Interviewer: The target is a lipid/polyisoprenoid-binding YceI-like domain-containing protein from Acinetobacter.

Target sequence: MMTVIANQRLAKSLWIGALIVVSMSQVHAANWVLAPTSNVGFHIDSARESMVIAKFNTVHATLNFDENAPQQASTRFIMDVDSLSLNNPAMKSTLLGKDLFYAAQFKTVSFKSDQFRVLGNNKYQIIGQLTIRGITRPVIFDSTLKPVTNNQKLMNMVSSTTINRADFGMKKAPDGMGEKINIKINVDWKV

Starting minibinder sequence: MSDAVRRRFSSPADRRLFRRLRRLWRRRRGSGDRAALWREIKRILEEHGFDPDDVEDVYFYFDRE

Predicted structure:
């Protein structure tokens, strides 16, 4: 009336031995920081100036990246809006004004990655959330990320995307200023 | 250092153009009308077949100097 229990104990002992084979596997993520020669900037076409070119002079960024697990990578950028320099310095007050970046209220531009999509040949799509003027939108950066020749402690990243300034609340601008912001990042990462 | 500018200005003619623009920048960057200087640099680059992405790269390079 109670003969079923003994047979299950012998079968379960064989499965316990298989669990010991699960050995350590290491996935190393490296934490990279910006080197001093890095550029984070953008340009906007303009009828009056032919082109507004700007860069952020104060940028804090990190990259977690391991070439053996590139899909697990992540990056974050934080730019001080007041640090902008322009090819036409007289435009800075306009660009930082209430109708554009509104630097009096919104001190930073930030990006946080959600996903690195691996495309091969050192190319990636970096998908994430861009915050400008307190408004957050999903964006995709087309990126190349590769080691600097003969220096495994340096990687170069070139990334670009185009956004519409109205999507970030920048709806009123000087006559002739284009609707598109062409973002370009050319940075070196170091460990 | 960005290699984009170095790679883009690789031919002898392009290197001569780059040296001309750098001399112009160094001579006039303190003259008080930087916007006019950049319009002139941009015009010269466009005459030689450079696109807006190239112009932006030159700006970033000179602005670091």
């Amino acid at each position: 009336m109670m003969t079923v229990i003994a047979n299950q104990r012998l079968a379960k002992s064989l499965w316990i031995g298989a669990l010991i084979v699960v050995s350590m596997s290491q996935v190393h993520a490296a934490n990279w920081v910006l080197a001093p020669t890095s550029n984070v900037g953008f340009h906007i076409d303009s009828a009056r100036e032919s082109m507004v070119i700007a860069k952020f002079n104060t940028v804090h960024a990190t990259l977690n990246f391991d070439e053996n697990a590139p899909q697990q990578a992540s990056t974050r950028f934080i730019m001080d809006v007041d640090s902008l320099s322009l090819n036409n310095p007289a435009m800075k007050s306009t660009l930082l004004g209430k109708d554009l970046f509104y630097a009096a209220q919104f001190k930073t531009v930030s990006f946080k990655s959600d996903q690195f999509r691996v495309l091969g040949n050192n190319k990636y799509q970096i998908i994430g959330q861009l915050t400008i003027r307190g408004i957050t939108r999903p964006v995709i950066f087309d990126s190349t990320l590769k080691p600097v020749t003969n220096n495994q402690k340096l990687m170069n990243m070139v990334s670009s995307t185009t956004i519409n300034r109205a999507d970030f609340g920048m709806k009123k601008a000087p006559d002739g200023m284009g609707e598109k912001i062409n973002i370009k990042i050319n940075v070196d990462w170091k460990v | 250092m960005s290699d984009a500018v170095r790679r883009r200005f690789s031919s002898p003619a392009d290197r001569r153009l780059f040296r001309r623009l750098r001399r112009l920048w160094r001579r006039r960057r303190g003259s008080g009308d930087r916007a006019a200087l950049w319009r002139e640099i941009k015009r010269i680059l466009e005459e030689h077949g450079f696109d807006p992405d190239d112009v932006e790269d030159v700006y970033f390079y000179f602005d670091r100097e």

Designer: All structures and outcomes here are predicted by a model, and none has been measured experimentally.

Interviewer: What does R34F, in the binder's third helix, do?

Designer: Predicted affinity decreases relative to the starting design, which remains the reference. A charged side chain becomes aromatic, but neither version has a reliable placement on the target, so contacts cannot explain the drop.

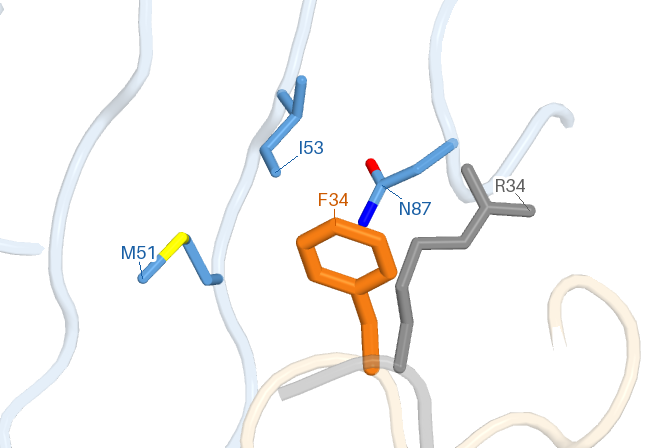
R34F near target M51, I53 and N87, with the old binder laid onto the new pose, the old side chain gray, the new one orange and target residues blue. In every panel, a dashed line is a polar contact in that particular model; the text counts only contacts that most of the models share.

Interviewer: What about D53N, in the fourth helix?

Designer: Predicted affinity is about the same. The neutral asparagine rests against target H43, but the reference has no dependable pose for comparison. The aspartate stays.

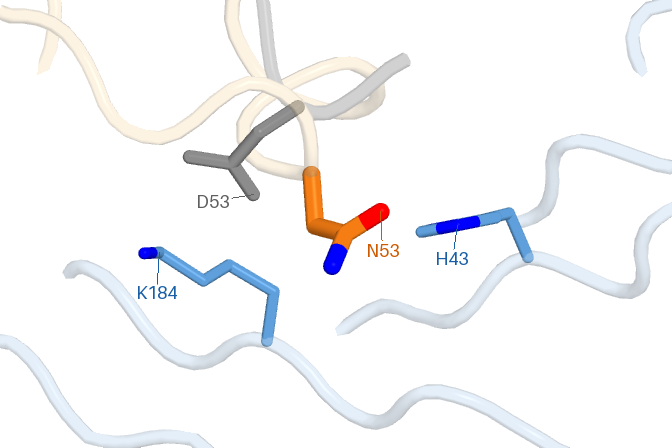
D53N with target H43 and K184.

Interviewer: And S2K, in the loop at the binder's N-terminus?

Designer: This mutant decreases predicted affinity and is dropped. It adds a positive charge, but the binding geometry is uncertain both before and after, leaving the cause unclear.

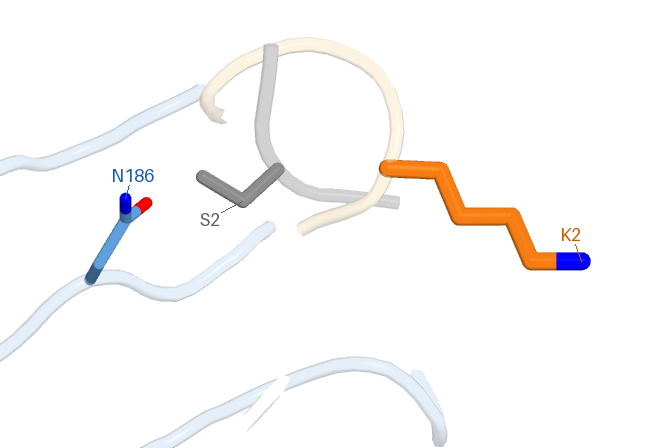
S2K with target N186.

Interviewer: How does P52R, in the fourth helix, fare?

Designer: There is little change in predicted affinity. The arginine forms a salt bridge with target D45 and lies against target M51, yet these contacts bring no clear advantage over the proline, which remains.

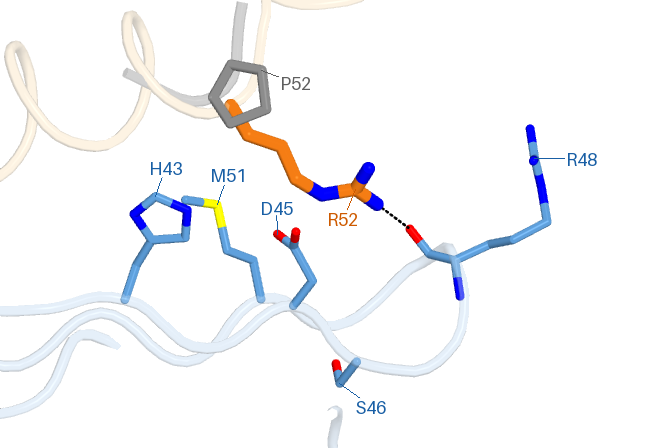
P52R with target H43, D45, S46, R48 and M51.

Interviewer: What happens with P52M?

Designer: Predicted affinity increases greatly, and this mutant becomes the reference. Where the proline version had no settled pose, methionine packs against target H43, M51 and I53. Since arginine also removes the proline without helping, the gain probably comes from a flexible, nonpolar side chain fitting this largely hydrophobic patch.

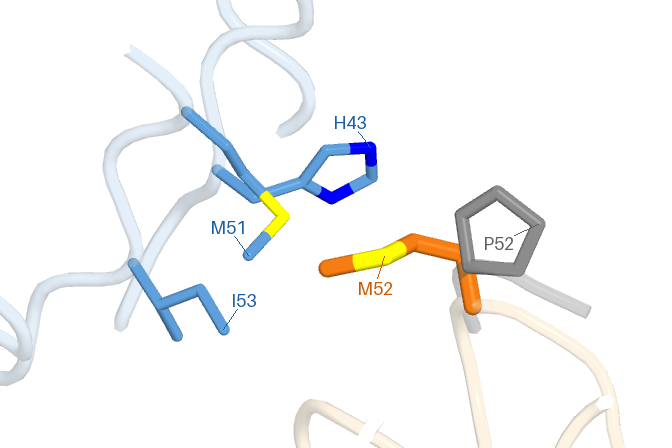
P52M with target H43, M51 and I53.

Interviewer: What does E56V do, a turn further along that helix?

Designer: It increases predicted affinity, so the reference now carries P52M+E56V. Valine gives up the glutamate's hydrogen bond to target H43 but still packs against H43 and target K184. Elsewhere, binder F60 reaches target V40, and binder R64 hydrogen bonds to the backbone of target T37. A compact, nonpolar side chain may let the helix sit better on the target's strands.

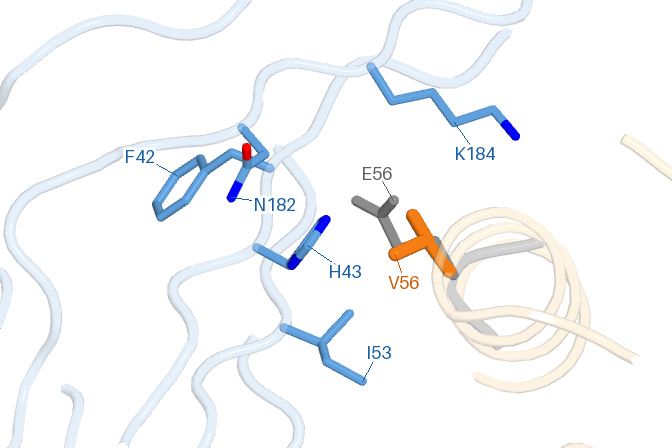
E56V with target F42, H43, I53, N182 and K184.

Interviewer: How does D53Y compare?

Designer: Predicted affinity decreases sharply, and the mutant is discarded. In the reference, binder D53 packs against target K184 and holds it through a salt bridge and a backbone hydrogen bond. With tyrosine, the model no longer places the binder reliably. Lost charge, added bulk or both could be responsible. The neutral result for D53N came before the pose was established, so it cannot separate them.

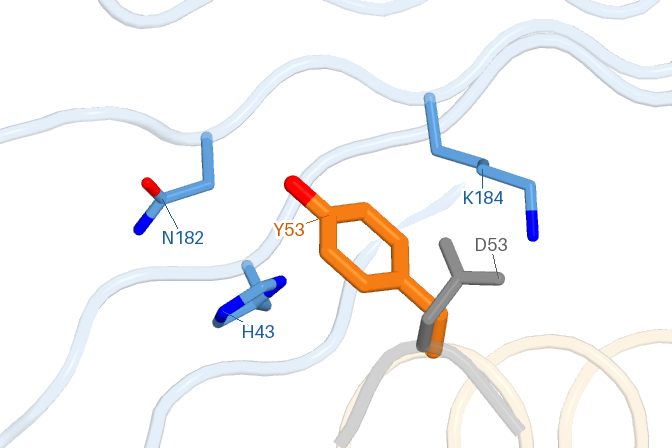
D53Y with target H43, N182 and K184.

Interviewer: What about M1F, at the start of the binder chain?

Designer: Predicted affinity hardly moves, so the methionine stays. It only grazes target T37 and D188, whereas phenylalanine packs against T37. A contact made by a loose chain end probably contributes little.

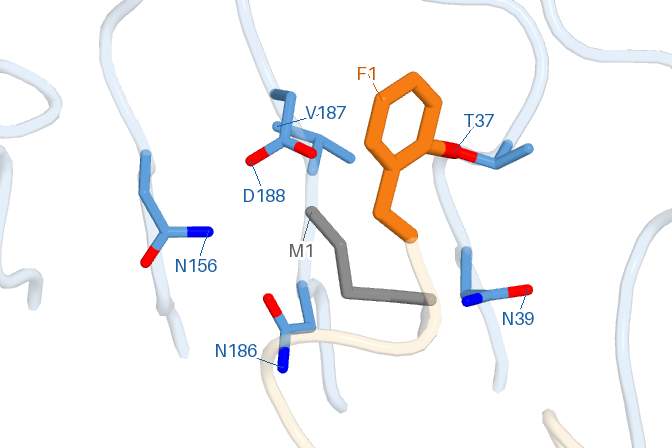
M1F with target T37, N39, N156, N186, V187 and D188.

Interviewer: What is the effect of F60Q, in the fourth helix?

Designer: A large decrease in predicted affinity rules it out. The phenylalanine lies across target N39, V40, G41, K55 and K184, while glutamine keeps only N39 and K55. Binder Y59 gains contact with target K55, but binder D53 loses its salt bridge to target K184. Glycine has no side chain, so G41 plausibly leaves a shallow hollow that a flat ring covers well.

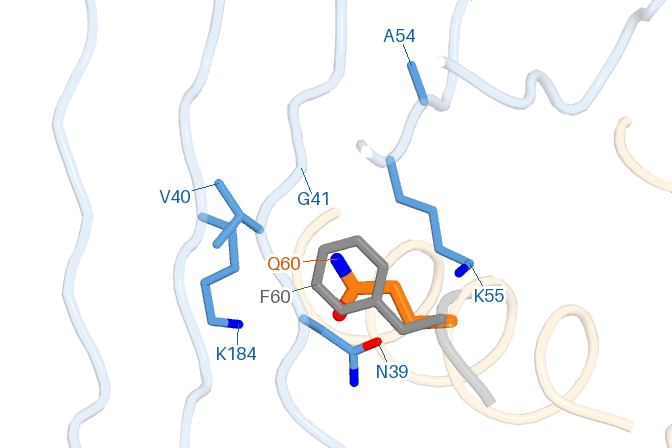
F60Q with target N39, V40, G41, A54, K55 and K184.

Interviewer: And Y59G, at the neighboring position?

Designer: Predicted affinity decreases steeply, and the tyrosine is retained. It packs against target I53, A54, L86 and N87, and hydrogen bonds to target S85 and the backbone from S85 to N87. Glycine makes no lasting contact, and the binder shifts.

Binder D3 then touches target T37, and binder R7 touches target V148 and forms a salt bridge with target D188. Meanwhile, binder A35, R39 and V56 lose their contacts with target N88, E49 and K184, respectively. The tyrosine appears to anchor the pose, although glycine may also weaken the helix.

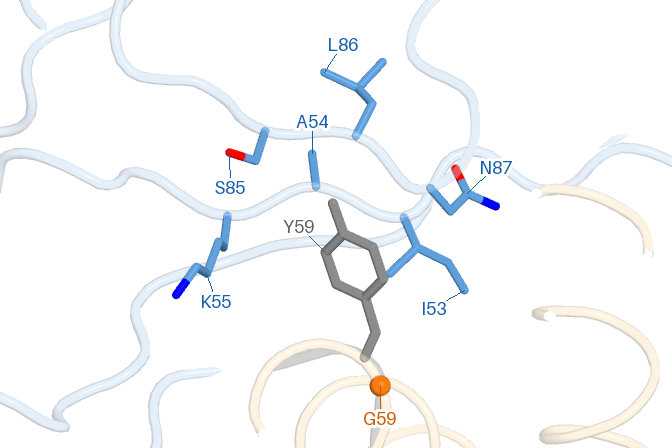
Y59G with target I53, A54, K55, S85, L86 and N87.

Interviewer: What does F60L do?

Designer: Here predicted affinity decreases by a wide margin, so the reference stands. Like glutamine, leucine reaches only target N39 and K55. Binder V56 gains contact with target I53, but both it and binder D53 let go of target K184, salt bridge included. Hydrophobicity alone seems insufficient, and the ring's breadth and flatness probably matter.

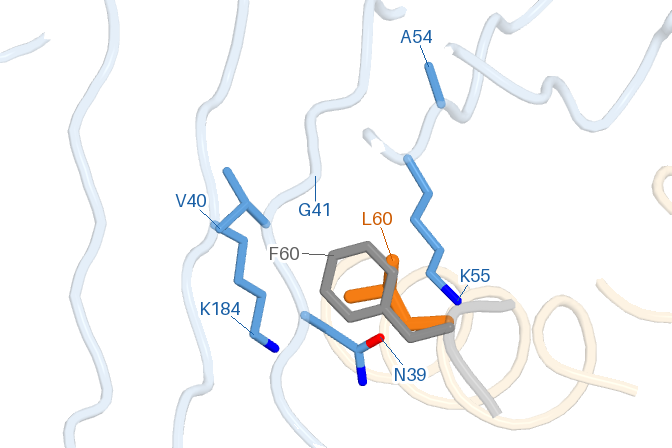
F60L with target N39, V40, G41, A54, K55 and K184.

Interviewer: How about A35G, in the third helix?

Designer: It leaves predicted affinity essentially unchanged and is not kept. Alanine packs against target N88, while glycine just brushes target N87 and N88. Binder F60 also loses touch with target V40, which suggests that neither this contact nor the alanine's methyl group is decisive.

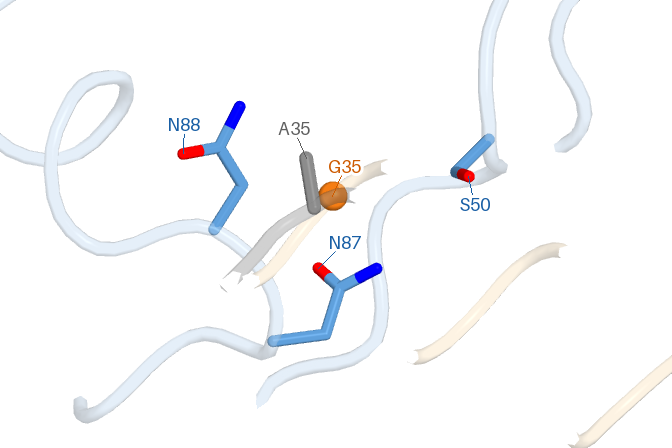
A35G with target S50, N87 and N88.

Interviewer: And A4L, in the first helix?

Designer: Predicted affinity stays about level, and the alanine remains. It only skims target N186, and leucine finds no consistent partner. The extra hydrophobic surface apparently has nothing to bury itself against.

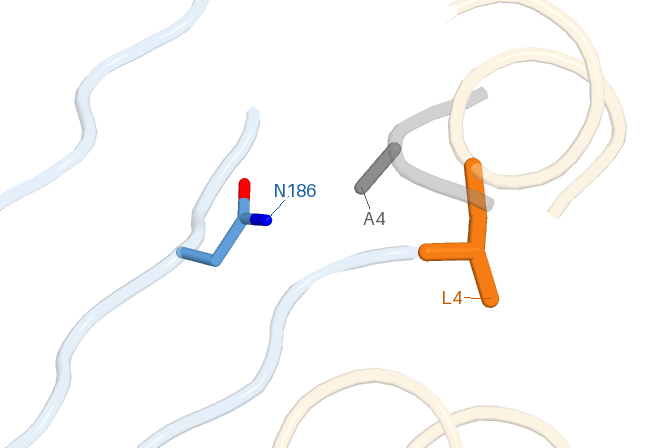
A4L with target N186.

Interviewer: What happens with R64N, near the end of the fourth helix?

Designer: Predicted affinity increases, and the substitution joins the reference. Arginine packs against target T37 and hydrogen bonds to its backbone. The shorter asparagine instead hydrogen bonds to target N39 and K55, though binder Y59 loses a hydrogen bond to target S85. An amide can both donate and accept hydrogen bonds, which may suit these partners, and removing a positive charge near K55 could also help.

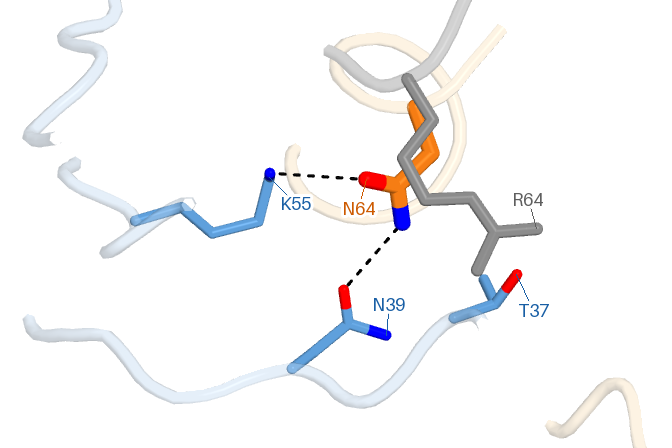
R64N with target T37, N39 and K55.

Interviewer: What does F60N do in this reference?

Designer: The decrease in predicted affinity is large, and the phenylalanine stays. Asparagine keeps target N39 and K55 but loses V40, G41 and K184. Binder Y59 picks up target K55, while the salt bridge from binder D53 to target K184 disappears. Glutamine, leucine and asparagine all cost that bridge, suggesting that the ring helps position neighboring contacts as well as making its own.

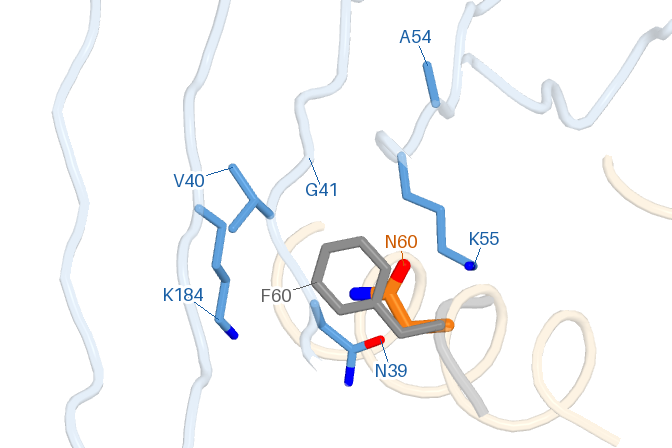
F60N with target N39, V40, G41, A54, K55 and K184.

Interviewer: Which design comes out best overall?

Designer: P52M+E56V+R64N, which has a confidently modelled interface and a large increase in predicted affinity over the start.

Final sequence: MSDAVRRRFSSPADRRLFRRLRRLWRRRRGSGDRAALWREIKRILEEHGFDMDDVVDVYFYFDNE

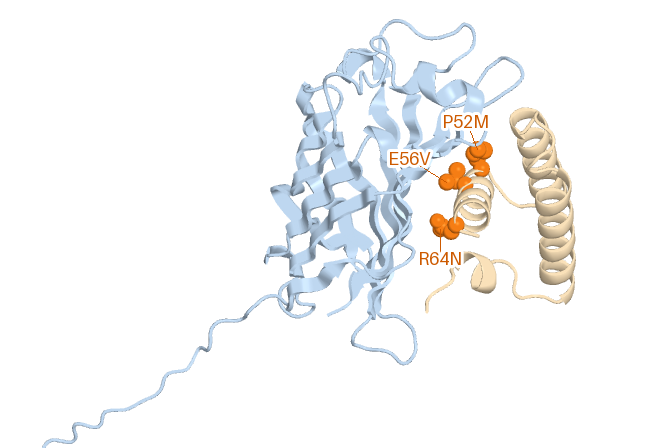
The whole final complex, with the target pale blue, the binder pale orange and side chains that differ from the start as orange spheres.

Interviewer: What does this target want from a binder?

Designer: The predictions favor a helix laid along the target's strands, with aromatic residues at its center. Binder F60 covers the surface around target G41, and binder Y59 combines packing on target I53 and A54 with hydrogen bonds to the backbone of target S85 and L86. Nonpolar side chains suit the patch around target H43, with flexible methionine at binder position 52 and compact valine at 56.

Polar residues complete the modelled interface. Binder D53 and D57 form salt bridges with target K184, binder D63 pairs with target K55, and a short amide at binder position 64 bonds to target N39 and K55. The third helix adds packing against target E49, M51 and N87 to P89. Those third-helix contacts are only lightly explored, and binder D57 and D63 are never varied.

The predictions argue against swapping binder F60 for a smaller, nonaromatic residue, stripping away the Y59 side chain or putting tyrosine in place of D53. Arginine at binder position 52 and larger hydrophobic residues at 1 and 4 offer no predicted gain.